# Shaping a minibinder for the XisI protein

The surface covered on XisI, a protein from Bacteroidota, is made largely of loops, flanked by helices and a little strand. It mixes acidic side chains with nonpolar ones. The binder is a helical miniprotein of 79 residues.

Target sequence: MEKVEKYKKIARDIVEDLGKRLHGNGDIETQVITDEDHGQYLVFNNGWRDGQHRIYGSIAHIEVKKDGKVWLHHDGTDLIIGQMLLDAGVPKKDLVIGFHAPVMRGDTEFAVA

Starting binder: RREAAKRELRRRYALYPSSPRAIRRLVREFREILADHGLPAAGARYSDDEMRAKLSRYASSEGASYAEFLAFLDELVRQ

This is the structural model for those sequences.
């Protein structure tokens, strides 16, 4: 599907850009993790701050589903990834903001699912 | 009009994660949206700190905060 492949390129480009902007320092590794076949695009921080504080978790998670919906599962940035997806050409009707409760999605013009 | 302002406020809120920096940016956008819809005084009722505290509390994925968020939007657009 042409739309799904377009959205996958958008998601890939975004997580690659995030990996460059948000790279870790010291003992923290910022990892771009993708599964192109299953439409999964993630950025993770993994490591330790000052040798004492565990830094482990996703800072971005985008999924492009086969039905043509783009799910933003997590945004741990202040760059507002949802807006980046809109600006890159994912229309509101195809974008699910997955980090808000489903009851909140109904009146936003974004896809519910 | 108040309903159109509330709709736009909800849409902008939906895009934002709950980090402190994202919420500070969202407060600025809320004030801009209110002003664009002819409701500039609504933002004056709340300091930036009060707005951030309220929006941070509503940034939960739990459904209980949705009714509180909608009530806050009603308050923001009421003079």
């Amino acid at each position: 599907m042409e739309k799904v492949e377009k959205y996958k390129k958008i998601a890939r480009d975004i997580v690659e850009d995030l990996g460059k902007r948000l790279h870790g320092n010291g003992d923290i590794e910022t990892q771009v993790i993708t599964d192109e076949d299953h439409g999964q695009y993630l950025v993770f921080n993994n490591g330790w701050r000052d040798g004492q504080h565990r830094i482990y978790g996703s800072i971005a998670h985008i999924e492009v589903k086969k039905d043509g919906k783009v799910w933003l599962h997590h945004d741990g940035t202040d760059l507002i990834i949802g807006q980046m997806l809109l600006d890159a050409g994912v229309p509101k009707k195809d974008l699910v903001i997955g980090f808000h409760a489903p009851v909140m999605r109904g009146d936003t013009e974004f896809a519910v699912a | 009009r108040r309903e159109a302002a509330k709709r736009e406020l909800r849409r902008r809120y939906a895009l934002y994660p709950s980090s402190p920096r994202a919420i500070r940016r969202l407060v600025r956008e809320f004030r801009e949206i209110l002003a664009d819809h002819g409701l500039p005084a609504a933002g004056a009722r709340y300091s930036d700190d009060e707005m951030r505290a309220k929006l941070s509390r509503y940034a939960s994925s739990e459904g209980a905060s949705y009714a509180e968020f909608l009530a806050f939007l009603d308050e923001l657009v009421r003079q």

All structures and binding outcomes here are computed predictions, and none comes from an experiment. Each mutant is made from the best design so far and compared with it.

## The binder's first helix and its surroundings

What does Y16Q do in the loop after the binder's first helix?

Prediction: The mutant is less likely to bind, by the model. Glutamine replaces an aromatic ring with a flexible amide, but neither this mutant nor the starting design has a reliable placement on the target, so contacts cannot explain the drop.

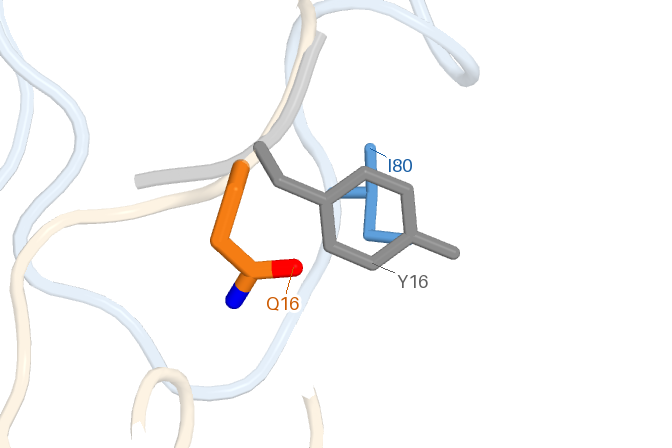
Y16Q beside target Ile80, with the old side chain gray, the new one orange and target residues blue. Dashes in these pictures mark polar contacts in a single prediction; the text goes by what most predictions agree on, which may be fewer bonds.

How does Y58F, in the fourth helix, fare?

Prediction: The modelled chance of binding is about the same. Only a hydroxyl is removed, and the binder's position remains uncertain.

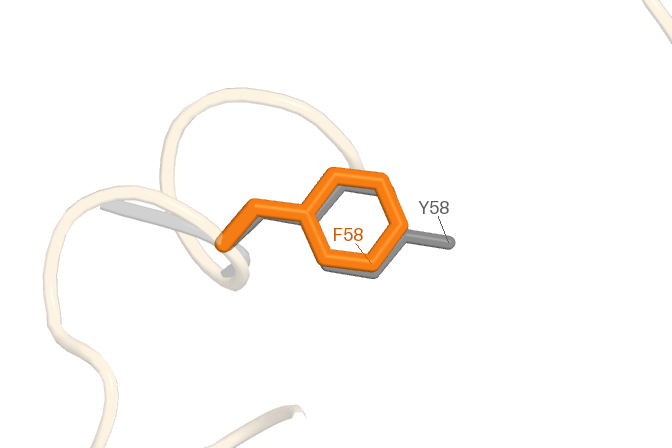
Y58F, with no target residue near enough to draw.

What about R12S+L15F+Y16V, where the first helix meets the loop?

Prediction: The model finds binding less likely. The binder loses a charge at 12, gains a ring at 15 and loses one at 16. With no dependable pose to inspect, the cause stays open.

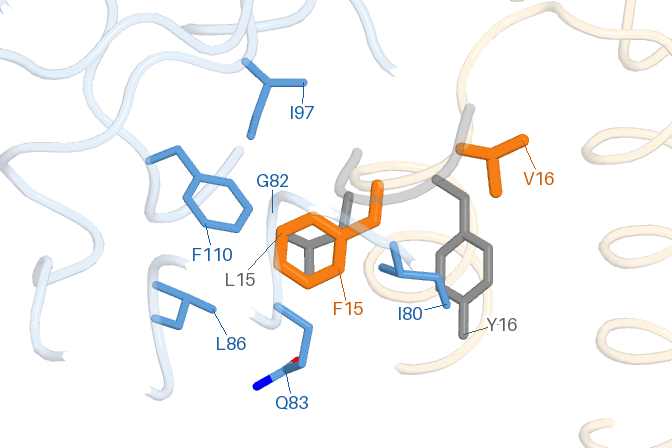
L15F and Y16V near target Ile80, Leu86, Ile97 and Phe110.

Does R10K, in the first helix, make a difference?

Prediction: Binding is about as likely as before. Lysine keeps the positive charge, and the model still cannot place the binder with confidence.

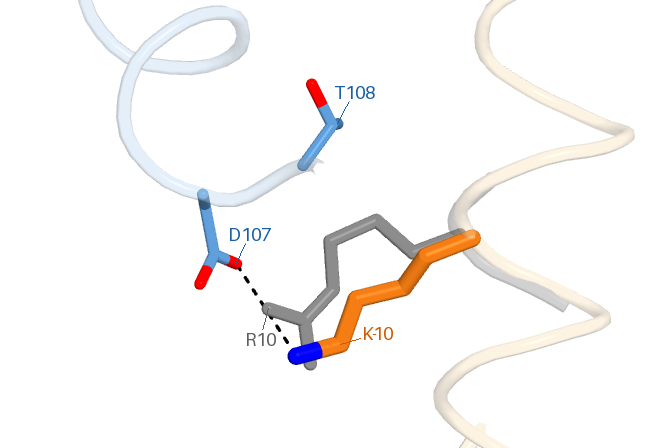
R10K beside target Asp107 and Thr108.

What happens one residue along, with R11N?

Prediction: This mutant is more likely to bind, by the model, and becomes the best design so far. A defined pose appears, in which binder Asn11 rests against target Glu109 and hydrogen-bonds to its backbone and side chain. A short amide, able to donate and accept hydrogen bonds, seems to suit this target loop better than a long arginine.

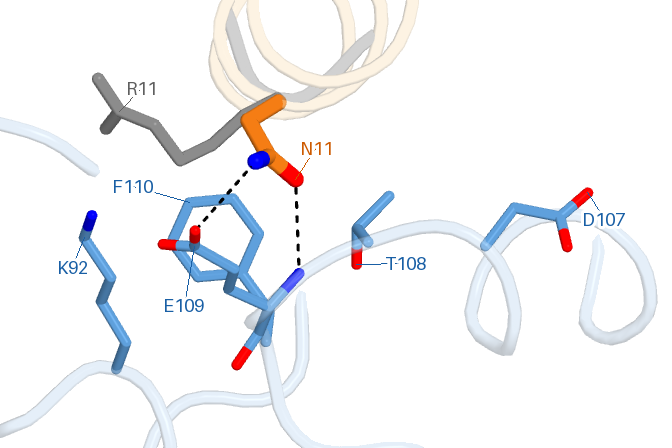
R11N with target Lys92, Thr108, Glu109 and Phe110.

## The target's loops and nonpolar patches

What comes of R21A+R25A+Y66I, in the binder's second and fifth helices?

Prediction: The likelihood of binding hardly moves. Binder Ala21 loses arginine's salt bridge to target Asp78, and Ala25 gives up only glancing contacts. Binder Ile66 still lies against target Met104 but lacks tyrosine's hydrogen bond to target Asp107. A new contact from binder Phe69 to that methionine may offset the losses. The mutations are not kept.

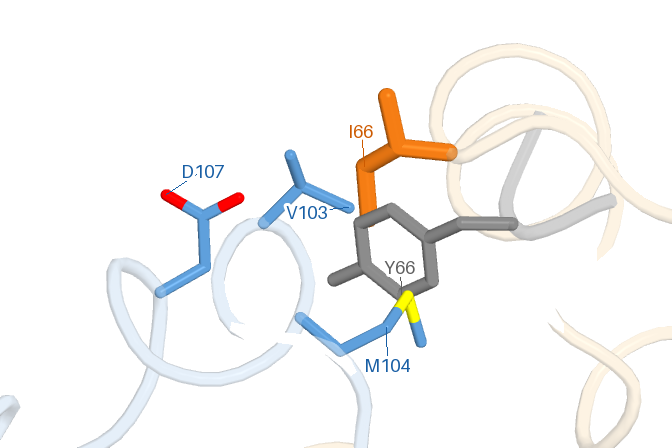
Y66I near target Val103, Met104 and Asp107.

How does the first helix respond to R10K+Y13E+A14K?

Prediction: By the model, the mutant is less likely to bind. Beforehand, binder Arg10 hydrogen-bonds to the backbone of target Asp107, binder Tyr13 covers target His100 and Met104, and binder Ala14 meets target His100 and Phe110. Afterwards no reliable pose remains. New charges may be costly against this partly nonpolar patch, though no single mutation can be blamed.

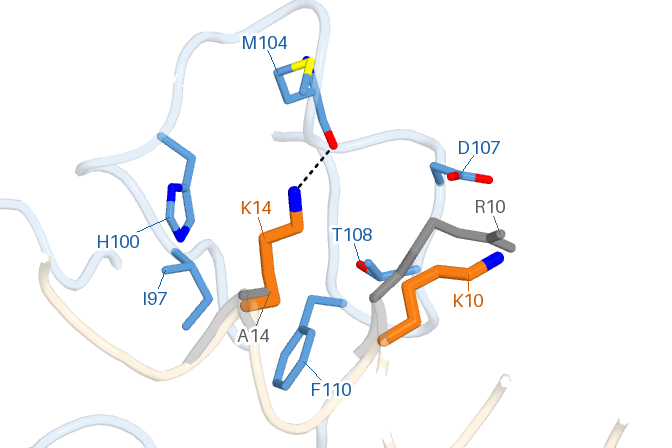
A14K and R10K among target His100, Met104, Asp107 and Phe110.

What does R10T do alone?

Prediction: The model sees binding as about equally likely, and binder Arg10 stays. Threonine only grazes target Met104, Asp107 and Thr108, so arginine's hydrogen bond to the target backbone appears dispensable.

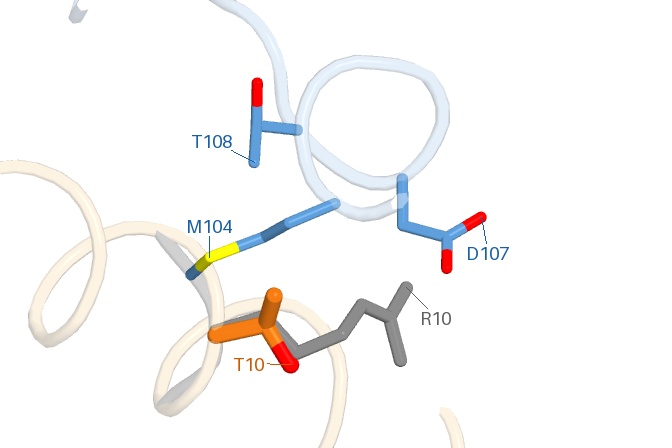
R10T beside target Met104, Asp107 and Thr108.

And Y13T, a turn further along the helix?

Prediction: The mutant is about as likely to bind, and is not carried forward. The ring of binder Tyr13 lies on target His100 and Met104, whereas threonine just brushes the histidine. A large side chain seems optional here.

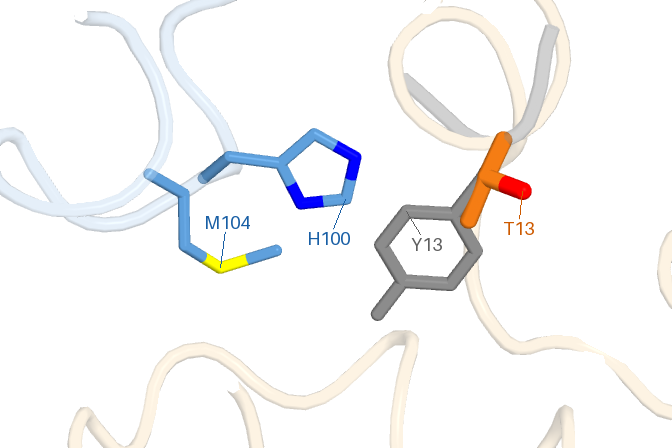
Y13T with target His100 and Met104.

What is the effect of L15E, at the end of the first helix?

Prediction: Binding becomes less likely in the model. Binder Leu15 nestles against target Gly82, Leu86 and Phe110, and with glutamate the pose turns uncertain. A carboxylate would probably have to shed water here with no polar partner to compensate.

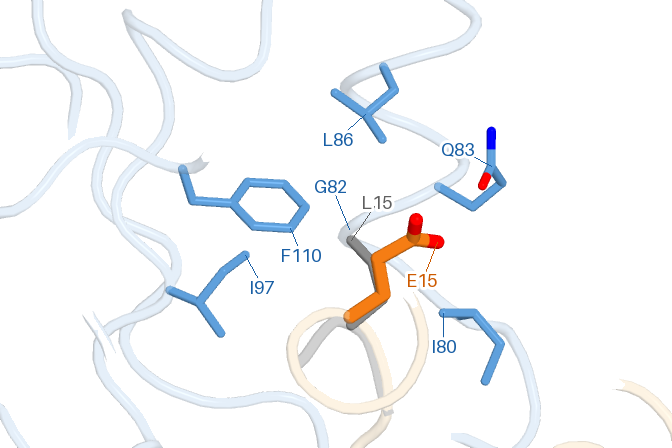
L15E facing target Gly82, Leu86 and Phe110.

How does N11R+Y16H+S60D turn out?

Prediction: This mutant is far less likely to bind, by the model. It has no dependable placement, having lost both the binder asparagine that bonds to target Glu109 and the tyrosine that leans on target Ile80. Binder Ser60, in the fourth helix, has no lasting target contact to lose, so the other mutations are likelier causes, though neither is isolated.

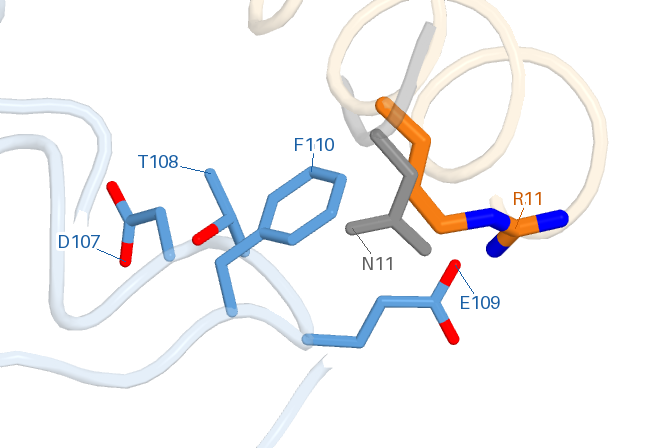
N11R near target Thr108, Glu109 and Phe110.

## The binder's loop and second helix

What does S19N bring to the loop before the second helix?

Prediction: The model rates it more likely to bind, and the mutation is kept. Binder Ser19 only skims target Thr77 and Asp78, while asparagine hydrogen-bonds to the backbone of that threonine. Its extra reach plausibly closes a gap that serine cannot span.

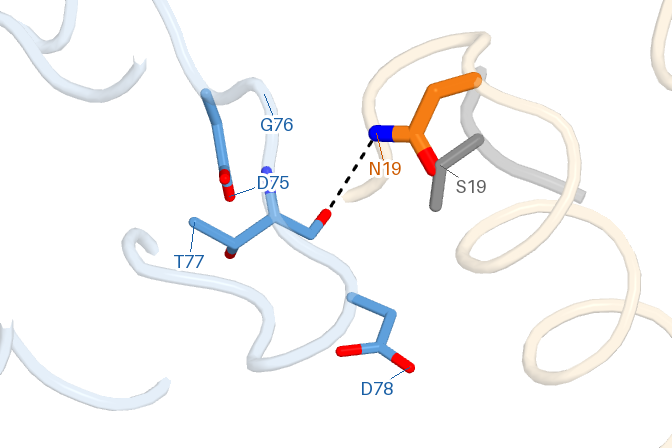
S19N beside target Asp75, Gly76, Thr77 and Asp78.

What follows from Y13M+A22Y, in the first and second helices?

Prediction: The pair makes binding less likely. Binder Met13 retains only a faint touch on target His100. Binder Tyr22, unlike alanine, presses on target Thr77 and Asp78 and bonds to the threonine's backbone, while binder Asn19 loses its own bond there. Packing on target Ile80 and Thr108 also suffers, although binder Arg7 gains a salt bridge to target Glu109. The new contacts may come at the expense of better ones.

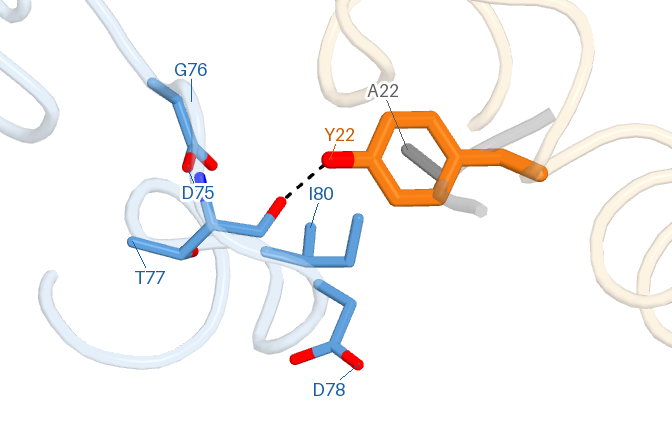
A22Y with target Thr77, Asp78 and Ile80.

Where does R12L+Y16E+A22T leave the design?

Prediction: It is far less likely to bind, by the model. Binder Arg12 no longer offers its hydrogen bond to target Gln83, nor binder Tyr16 its ring to target Ile80, and no trustworthy pose emerges. Binder Ala22 has little contact to lose. Glutamate at 16 may be a poor match for a nonpolar spot near acidic residues, but the effects cannot be separated.

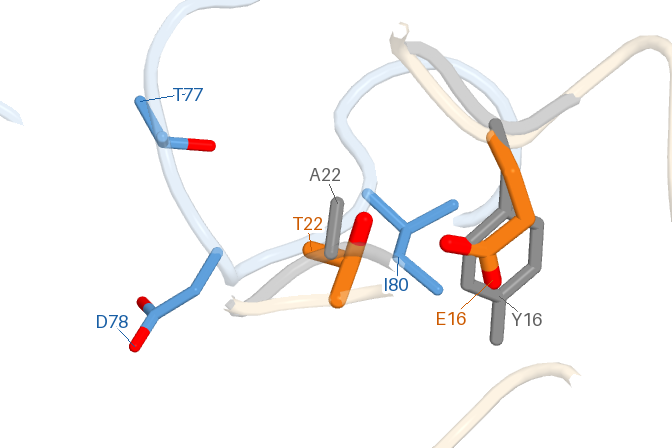
Y16E and A22T near target Thr77, Asp78 and Ile80.

## The centre and rim of the site

How does A14H, late in the binder's first helix, fare?

Prediction: Binding is more likely, and this mutant becomes the best design so far. Binder His14 keeps alanine's backbone hydrogen bond to target His100 and its contacts with target Thr108 and Phe110. It also packs against target Ile97, His100 and Arg105. The flat, polar ring appears to fill a partly polar recess that alanine leaves open.

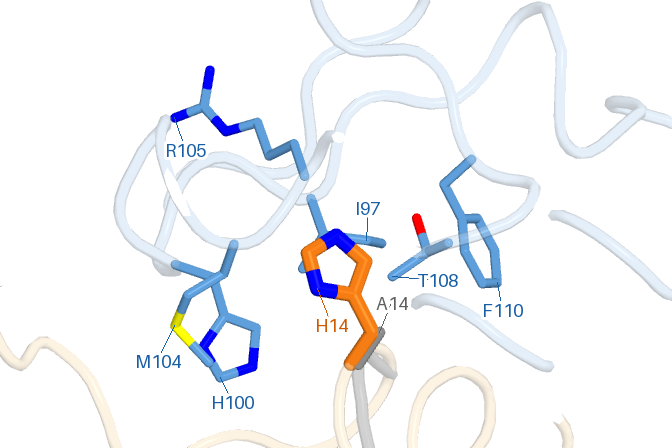
A14H among target Ile97, His100, Arg105, Thr108 and Phe110.

What about R25K+S65G, in the second and fifth helices?

Prediction: By the model, this mutant is more likely to bind, and both mutations carry forward. Binder Lys25 keeps arginine's hydrogen bond to the backbone of target Asp78, and trades contact with target Ile80 for packing and a salt bridge on that aspartate. Binder position 65 makes no steady contact either way. The charge pair is a plausible explanation, but R25K is not tested alone.

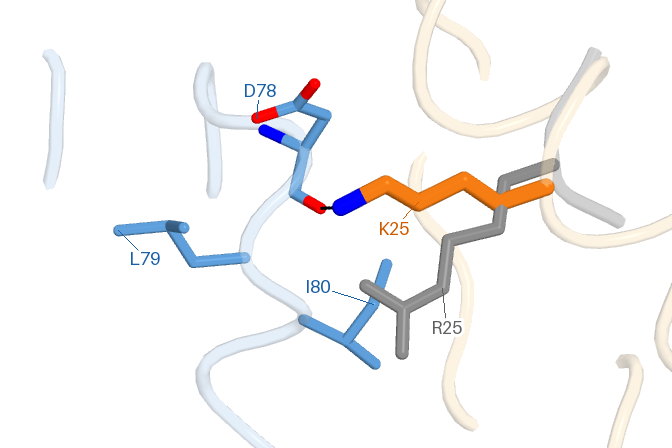
R25K beside target Asp78, Leu79 and Ile80.

What does Y16R do in the binder's loop?

Prediction: The model makes this mutant far less likely to bind. Binder Tyr16 lies on target Ile80 while its backbone hydrogen-bonds to target His100, and with arginine the placement becomes unreliable. Together with the earlier replacements here, this single mutation suggests that tyrosine's broad ring helps seat the loop.

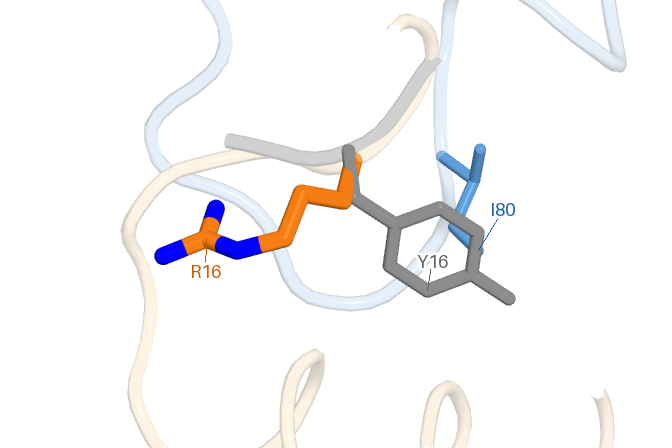
Y16R next to target Ile80.

How does N11R behave by itself?

Prediction: The mutant is less likely to bind. Binder Arg11 forms a salt bridge with target Glu109 but loses asparagine's hydrogen bond to that residue's backbone, and it brings a positive charge close to target Lys92. Binder Tyr66 also lets go of target Asp107. The salt bridge apparently does not repay these costs.

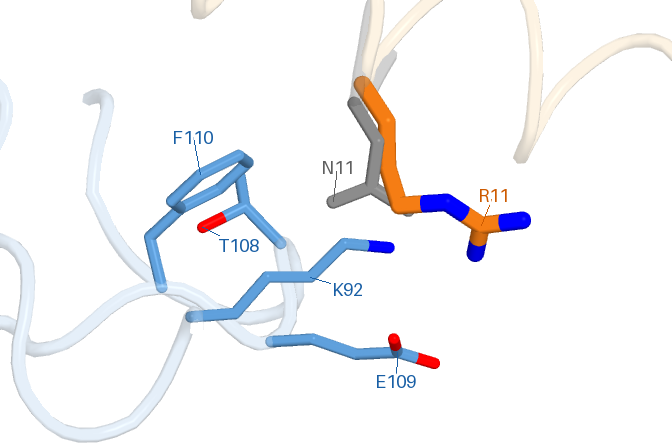
N11R with target Lys92, Thr108 and Glu109.

What results from R12K+Y13F+E62G, in the first helix and a later loop?

Prediction: The combination is more likely to bind, by the model, and is kept. Binder Lys12 loses arginine's hydrogen bond to target Gln83, binder Phe13 rests on target Met104 as tyrosine does, and position 62 still only grazes the target. Binder Asn11 gains a hydrogen bond to target Glu109 while losing its packing on target Thr108. These shifts do not clearly explain the gain.

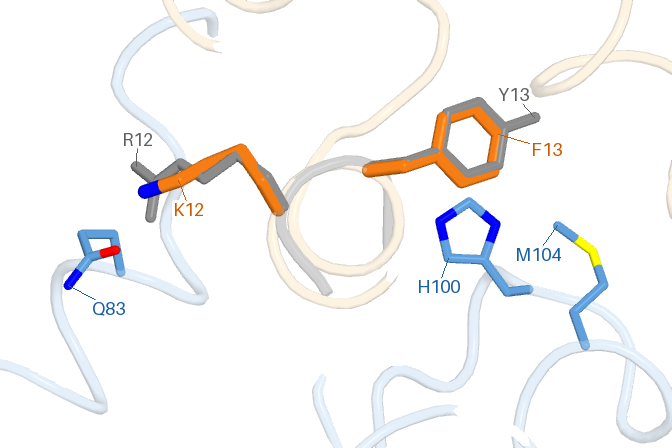
Y13F and R12K near target Gln83, His100 and Met104.

## The whole interface

The best design overall carries R11N+R12K+Y13F+A14H+S19N+R25K+E62G+S65G. By the model, it is far more likely to bind than the starting design, and its interface is confidently predicted.

Final binder: RREAAKRELRNKFHLYPSNPRAIRKLVREFREILADHGLPAAGARYSDDEMRAKLSRYASSGGAGYAEFLAFLDELVRQ

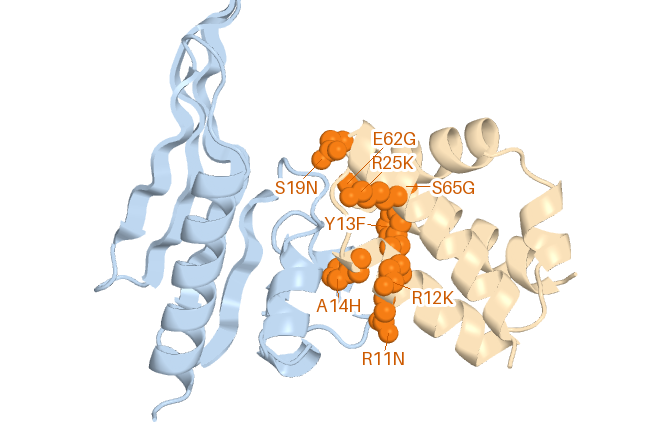
The final complex, with the target pale blue, the binder pale orange and side chains that differ from the start as orange spheres.

The predictions favor an interface centred on the end of the binder's first helix and the following loop. Binder position 14 suits a histidine ring between target Ile97, His100 and Phe110. Position 15 suits a nonpolar leucine against target Leu86 and Phe110, and position 16 a tyrosine on target Ile80. Beside them, binder Pro17 rests on target Asp75 and Phe99.

Around this centre, the model prefers asparagines at binder positions 11 and 19, bonding to the target backbone at Glu109 and Thr77. Binder Arg21 and Lys25 pair with target Asp78, though the evidence that these charges are needed is mixed. Binder positions 10, 13 and 66 touch the target but tolerate some substitution.

The predictions argue against glutamate at binder position 15, arginine at 11 and replacing Tyr16, especially with a charged residue. More tentatively, they disfavor a bulky side chain at 22 that may displace the hydrogen bond of binder Asn19.